A nanobody against a ferric uptake regulation protein

The starting design was a 114-residue nanobody (VHH), modelled against a patch of helices and loops on the ferric uptake regulation protein of an Omnitrophica bacterium.

Target sequence: MDPKDIFRQFCKNNDMRYTPERGLIIDEIYRTHDHFDVDQLFLRIRNRFPKIKLSRASIYRTMPLLINAGLLREALTQDNRICYEHTLGHSHHDHLKCLKCGSIFEFYSETIDEEQEALCKKRKFMITSHMHVIYGYCYKCK

Starting nanobody: QVQLVESGGGLVQAGGSLRLSCAASGSGRSTNNRGWYRQAPGKQRELVAAILGKNFKVYADSVKGRFTLSRDNAKNTVYLQMNSLKPEDTAVYYCNVFSKSGYWGQGTQVTVSS

Every structure and binding outcome described here came from computational prediction, and none was measured. Residues are numbered sequentially along each chain, without an antibody numbering scheme.

The nanobody's CDR2 lay against the target's N-terminal region. Binder F56 packed against target I6, Q9, F10 and A69, binder V58 against target M1, I6 and Q9, and binder L52 against target I6. The backbone of binder Y59 hydrogen-bonded to target Q9, while framework residues L47 and K64 rested on target M1 and Q9, respectively.

In CDR1, R29 formed a salt bridge with target D113, and N32 lay against target M126 and T128. In CDR3, F98 met target L88, and K100 met target Y108. The backbone of binder Q1 hydrogen-bonded to target E110.

Each variant was made by mutating the baseline, meaning the best nanobody up to that point.

1. The bottom line on N33→L was poorer predicted binding than the starting design. This CDR1 asparagine had only grazed target G70, yet with leucine the nanobody could not be placed reliably. Leucine cannot make side-chain hydrogen bonds, so a polar group may have mattered here, although so faint a contact did not establish that.

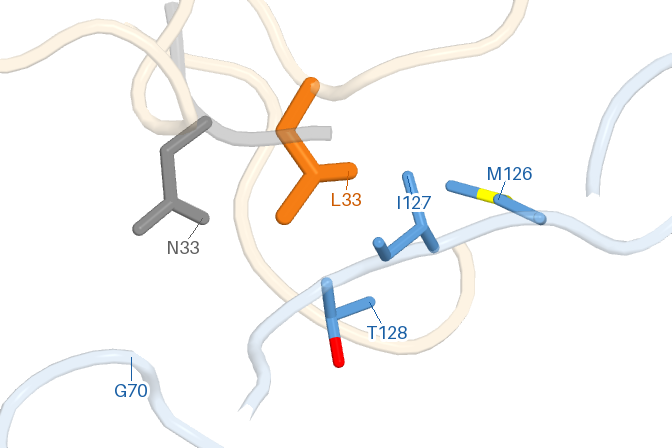
N33→L near target G70, M126, I127 and T128, with the old side chain gray, the new one orange and target residues blue, as in all the close-ups. Here and below, any dashes link polar atoms that lie close in one sampled model; some don't hold up in repeat predictions, and the text doesn't count them.

2. Grafting S30→T and F98→Y onto the baseline loosened its predicted grip. S30 in CDR1 had brushed target E117 and I127, and F98 had leaned on target L88. The variant had no dependable pose, and the effect of threonine's added methyl could not be separated from that of tyrosine's hydroxyl.

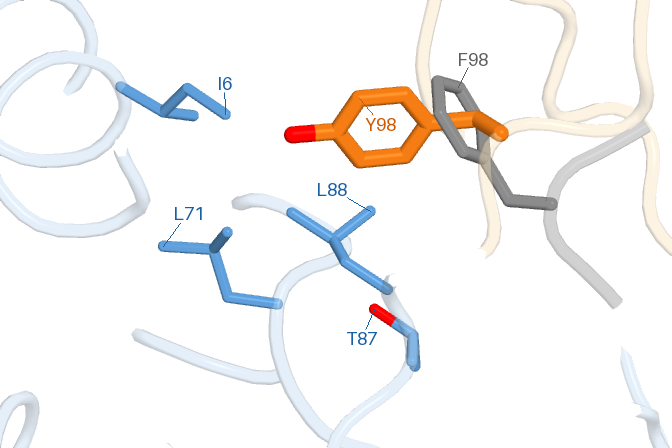
F98→Y laid onto the earlier pose, with target I6, L71, T87 and L88.

3. Once L52→D and Y59→T were made, the nanobody was expected to hold the target more loosely than the baseline did. Both altered CDR2, where L52 had covered target I6 and the Y59 backbone had bonded to target Q9. No trustworthy pose emerged. A carboxylate is a poor partner for isoleucine, but either mutation could have been responsible.

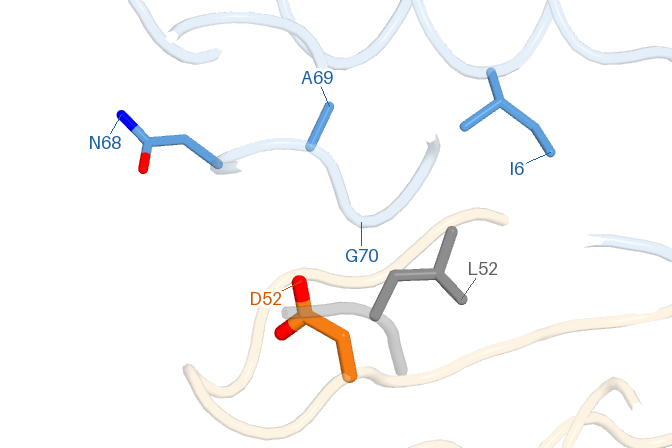
L52→D laid onto the earlier pose, with target I6, N68, A69 and G70.

4. For Y59→N alone, the verdict was weaker predicted binding, and the nanobody's placement became uncertain. The hydrogen bond to target Q9 had used the binder's backbone, which asparagine also has, so that contact did not explain the loss. The tyrosine ring may have helped hold this stretch in position.

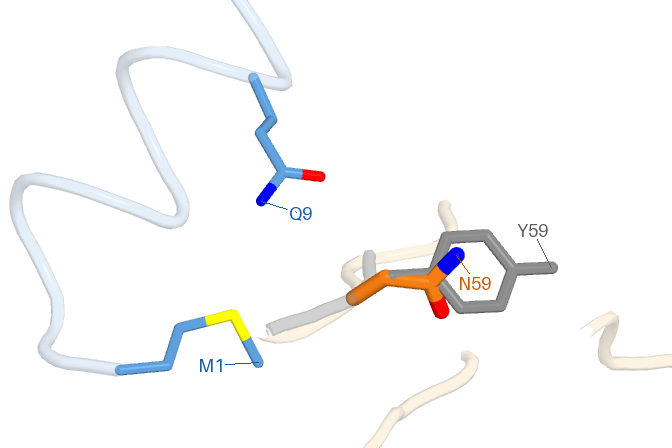
Y59→N laid onto the earlier pose, beside target M1 and Q9.

5. Introducing L52→R weakened the baseline's modelled hold. Leucine had offered target I6 a nonpolar surface, whereas arginine gave no convincing arrangement of the complex. Together with the aspartate in variant 3, this suggested that charge of either sign was unwelcome here, though only arginine was tested alone.

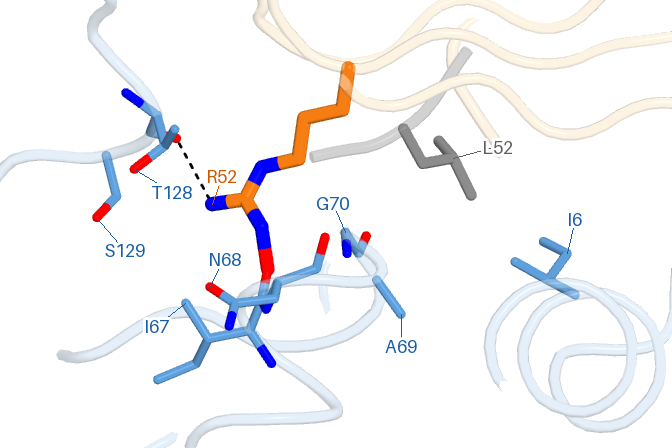
L52→R among target I6, I67, N68, A69, G70, T128 and S129.

6. With V58→H and S99→Q in place, the nanobody was predicted to grip less tightly than the baseline. V58 had nestled against target M1, I6 and Q9, while S99 in CDR3 had skimmed target H90, S91 and H92. The new pose was too uncertain to interpret. A larger, more polar histidine may have crowded the valine's site, but its effect was not isolated.

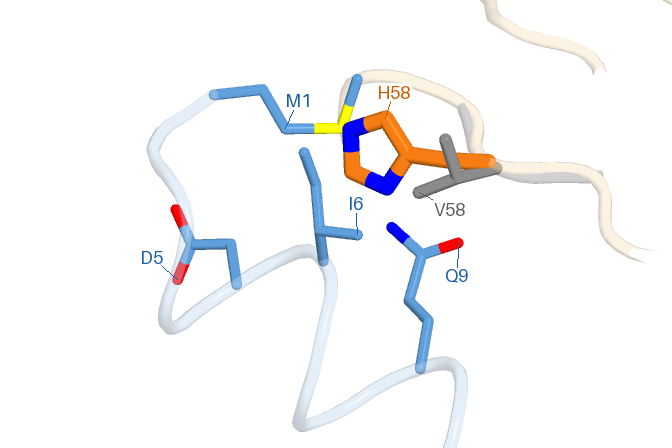
V58→H laid onto the earlier pose, with target M1, D5, I6 and Q9.

7. The bottom line on G28→I with S99→K was improved predicted binding. G28 in CDR1 had lightly touched target D113 and E117, while I28 made no lasting contact. Position 99 exchanged its faint contacts with target H90, S91 and H92 for an equally faint one with G89. These contacts did not explain the gain. An effect on loop shape was possible, but neither mutation could be credited alone. Both were carried forward in the new baseline.

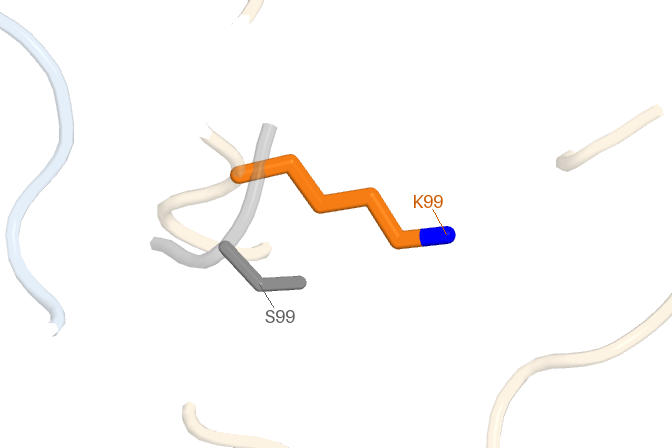
S99→K with the old binder laid onto the new pose and no target residue near enough to draw.

8. Adding K54→R and K100→R to this baseline loosened its predicted grip. K54 in CDR2 had lacked a steady partner, but R54 formed salt bridges with target D113 and E117, hydrogen-bonded to Q116, H130 and the D113 backbone, and lay against H92 and D113. Binder position 100 lost the light contact it had by then with target G89 and H90. The pose shifted, so the new bonds may have come at the expense of fit elsewhere.

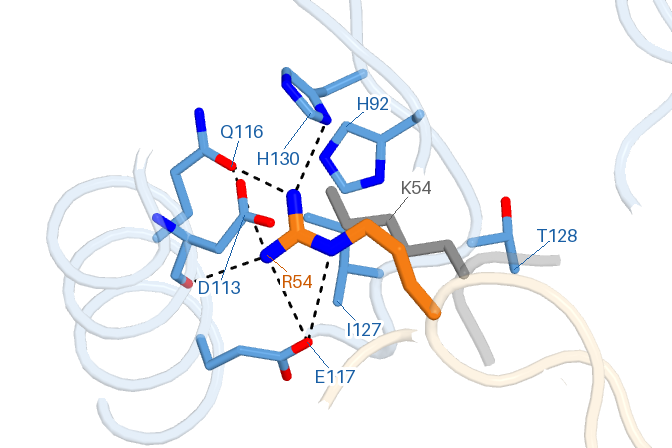
K54→R with the old binder laid onto the new pose, near target H92, D113, Q116, E117 and H130.

9. Once K54→R was made alone, the computed grip was again looser than the baseline's. Where lysine had been unengaged, arginine made the same bonds as in variant 8 and also packed against target I127 and T128, with the nanobody in a different pose. Its guanidinium group suited the acidic patch chemically, but reaching that patch may have drawn the binder out of a better overall position.

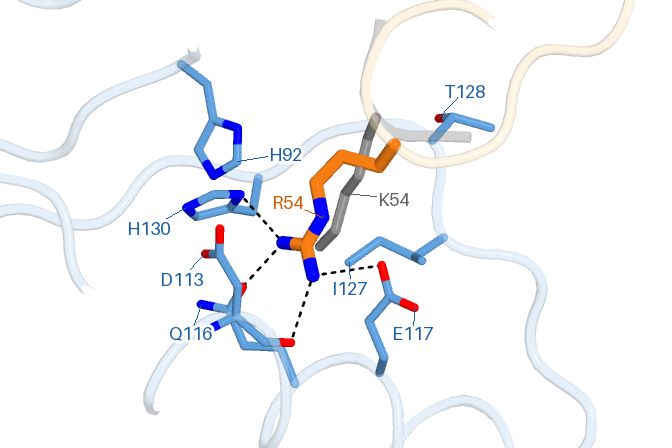
K54→R with the old binder laid onto the new pose, among target H92, D113, Q116, E117, I127, T128 and H130.

10. The verdict on K57→I with K100→R was far poorer predicted binding. K57 in CDR2 had only brushed target N13, and K100 had grazed target G89 and H90, yet no reliable pose remained. Such marginal contacts did not account for so large a loss. K100→R had also appeared in variant 8, but neither variant isolated it.

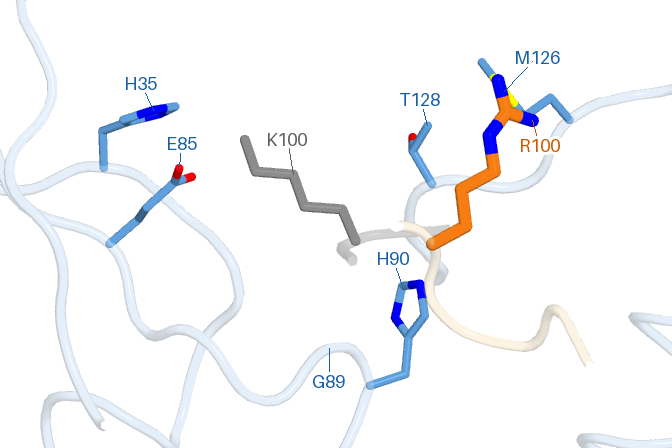
K100→R laid onto the earlier pose, with target H35, E85, G89, H90, M126 and T128.

11. Grafting F56→Y and V58→G onto the baseline greatly weakened its predicted hold. The original pair had together covered target M1, I6, Q9, F10 and A69, and the variant could not be positioned with confidence. Tyrosine may have pushed a hydroxyl into a largely nonpolar site, while glycine removed a side chain and may have made the backbone too flexible. Their shares of the loss were unknown.

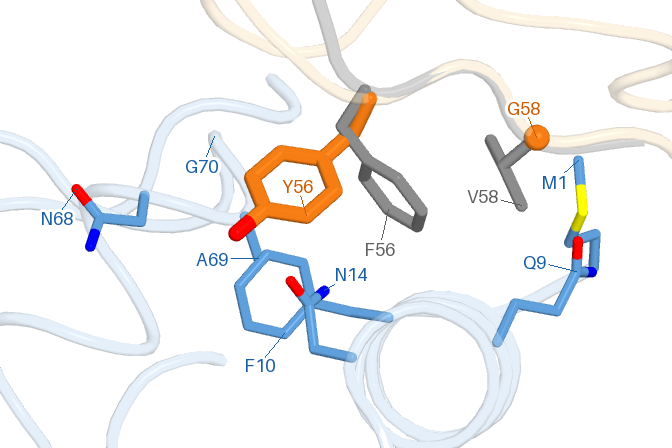
F56→Y and V58→G laid onto the earlier pose, with target M1, Q9, F10, N14, N68, A69 and G70.

12. With V58→A made, the nanobody was predicted to grip far more tightly than the baseline. Alanine kept valine's packing against target M1 and I6 but gave up that against Q9. A smaller nonpolar side chain may have let the surrounding surfaces settle together. That reading fitted the earlier results with bulky histidine and with glycine, although both had come with a second mutation. V58→A joined G28→I and S99→K in the baseline.

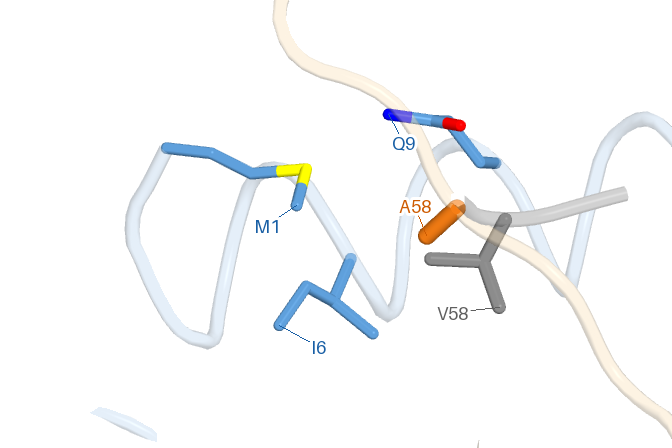
V58→A beside target M1, I6 and Q9.

13. The bottom line on T31→R with F98→N was poorer predicted binding. T31 in CDR1 had skimmed target I127 and T128. R31 packed against both and H130, formed salt bridges with target D113 and E117, and hydrogen-bonded to Q116, H130 and the D113 backbone. Binder N33 also gained a hydrogen bond to target T87. However, N98 merely grazed target S91, losing phenylalanine's packing against target L88 and its backbone-to-backbone bond with G89. That loss may have outweighed the gains, or arginine at this patch may again have been unhelpful.

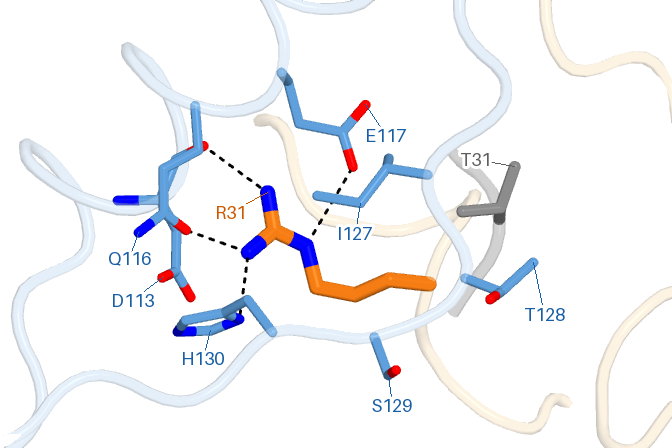
T31→R with the old binder laid onto the new pose, near target D113, Q116, E117, I127, T128 and H130.

14. Placing F98→Y alone on the baseline loosened its modelled grip. Tyrosine still lay against target L88, but the backbone bond with target G89 disappeared. Elsewhere, binder S27 gained packing against target D113, and binder R29 bonded to that residue's backbone and rested on target Q116. Accommodating the hydroxyl may have nudged CDR3 out of alignment with the target loop.

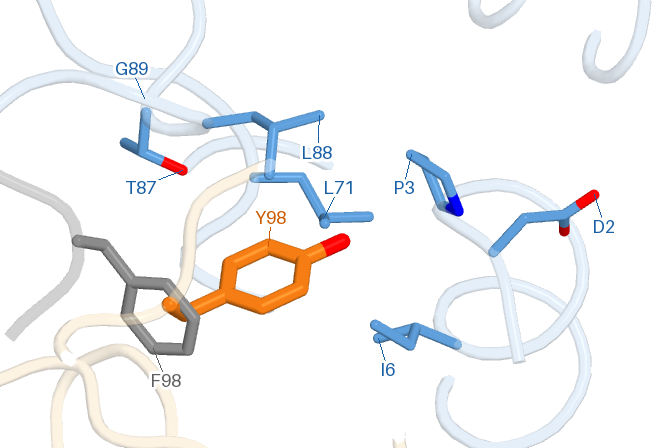
F98→Y among target D2, P3, I6, L71, T87, L88 and G89.

15. Once S27→L and S101→A were made, the expected grip was about the same as the baseline's. S27 in CDR1 had brushed target E110, D113 and E114, whereas leucine packed against the two glutamates. In CDR3, position 101 went from no steady contact to a light touch on target G89, and binder N33 gained a hydrogen bond to target T87. Leucine probably had little to gain on so charged a surface. Neither mutation was kept.

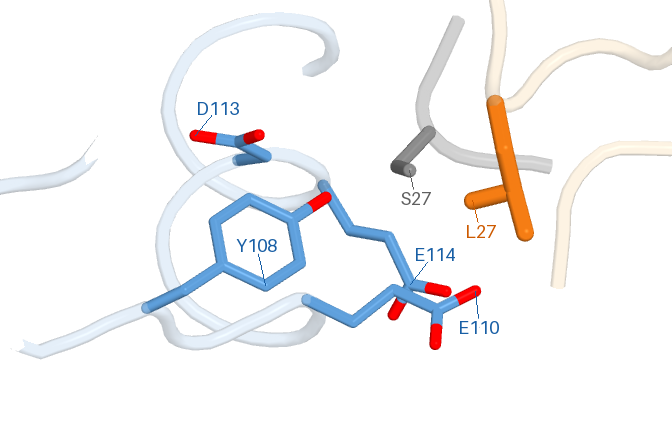
S27→L beside target Y108, E110, D113 and E114.

16. For G53→S, the verdict was essentially unchanged predicted binding. This CDR2 glycine had just reached target G70, while serine hydrogen-bonded to the backbone of target N68 and the pose shifted. The new bond may only have repaid the cost of moving or of displacing water. The baseline retained glycine.

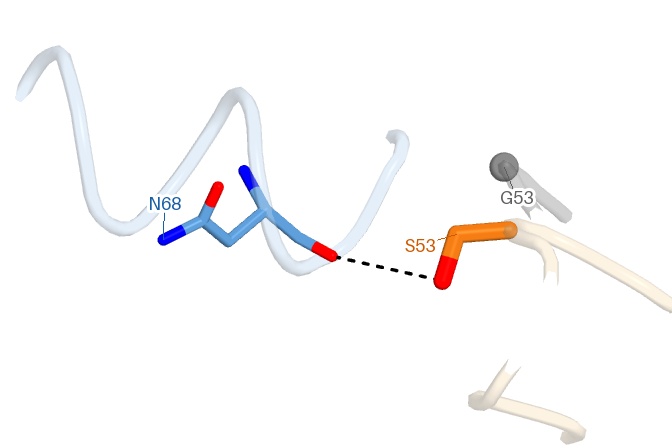
G53→S with the old binder laid onto the new pose, beside target N68.

17. Grafting G26→V onto the baseline left its predicted grip about the same. Glycine at this CDR1 position had made no stable contact, and valine only grazed target E114, probably burying too little surface to matter. The mutation was not carried forward.

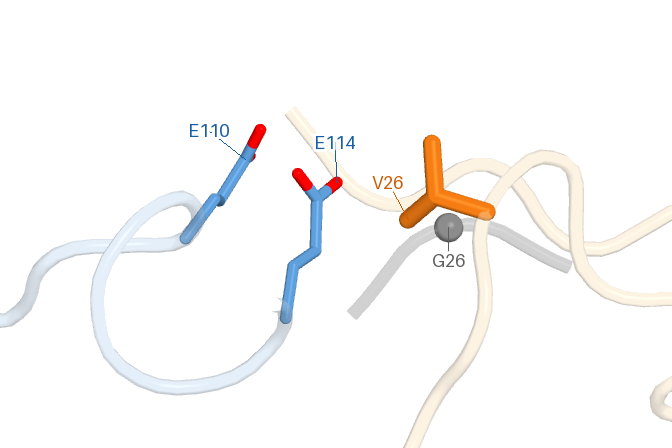
G26→V near target E110 and E114.

18. With S30→P in place, the nanobody was expected to hold on about as tightly as the baseline. Serine's faint contact with target E117 vanished, and proline found no steady partner. CDR1 apparently tolerated a more constrained backbone here without benefiting, and the baseline kept serine.

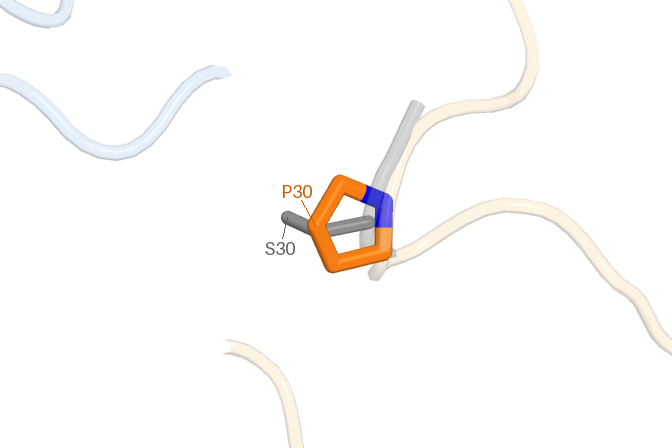
S30→P, with no target residue close enough to draw.

The best design overall was variant 12, carrying G28→I, V58→A and S99→K. Its predicted binding was far better than the starting design's, and its interface was modelled with moderate confidence.

Final nanobody: QVQLVESGGGLVQAGGSLRLSCAASGSIRSTNNRGWYRQAPGKQRELVAAILGKNFKAYADSVKGRFTLSRDNAKNTVYLQMNSLKPEDTAVYYCNVFKKSGYWGQGTQVTVSS

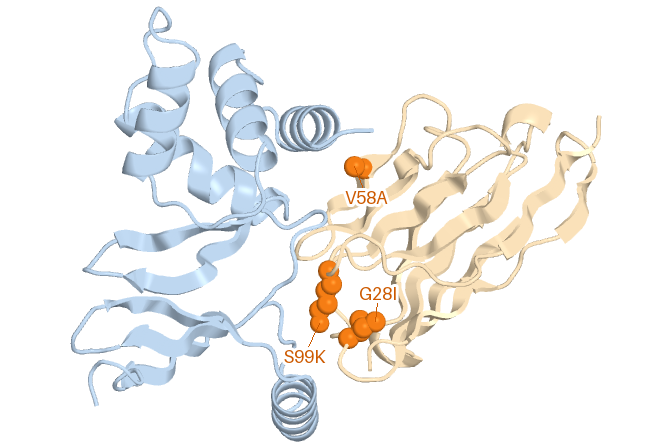
The whole final complex, with the target pale blue, the binder pale orange and the side chains changed by G28→I, V58→A and S99→K as orange spheres.

The predictions favored a binder that covered the target's N-terminal region with closely fitted nonpolar side chains: L47 on target M1, L52 on target I6, the F56 ring against target I6, Q9, F10 and A69, and a small alanine at 58 against target M1 and I6. They also favored phenylalanine at 98, with its ring on target L88 and its backbone bonded to G89, and the pair I28 and K99, for reasons the contacts left unclear.

Around this core, the preferred design kept binder R29 paired with target D113, a polar N33 bonded to the backbone of target G70, and K54 resting on target M126. Tyrosine was preferred to asparagine at 59, and the backbones of binder Q1, Y59 and K100 bonded to target E110, Q9 and S91, respectively.

The predictions argued against arginine at binder position 52 or 54, leucine at 33 and a more polar side chain at 98. With less certainty, because the mutations came in pairs, they also disfavored aspartate at 52, tyrosine at 56, glycine or histidine at 58, and K57→I with K100→R. Extra salt bridges to target D113 and E117 never came with better predicted binding, whereas the clearest gain came from trimming a nonpolar side chain already in the interface.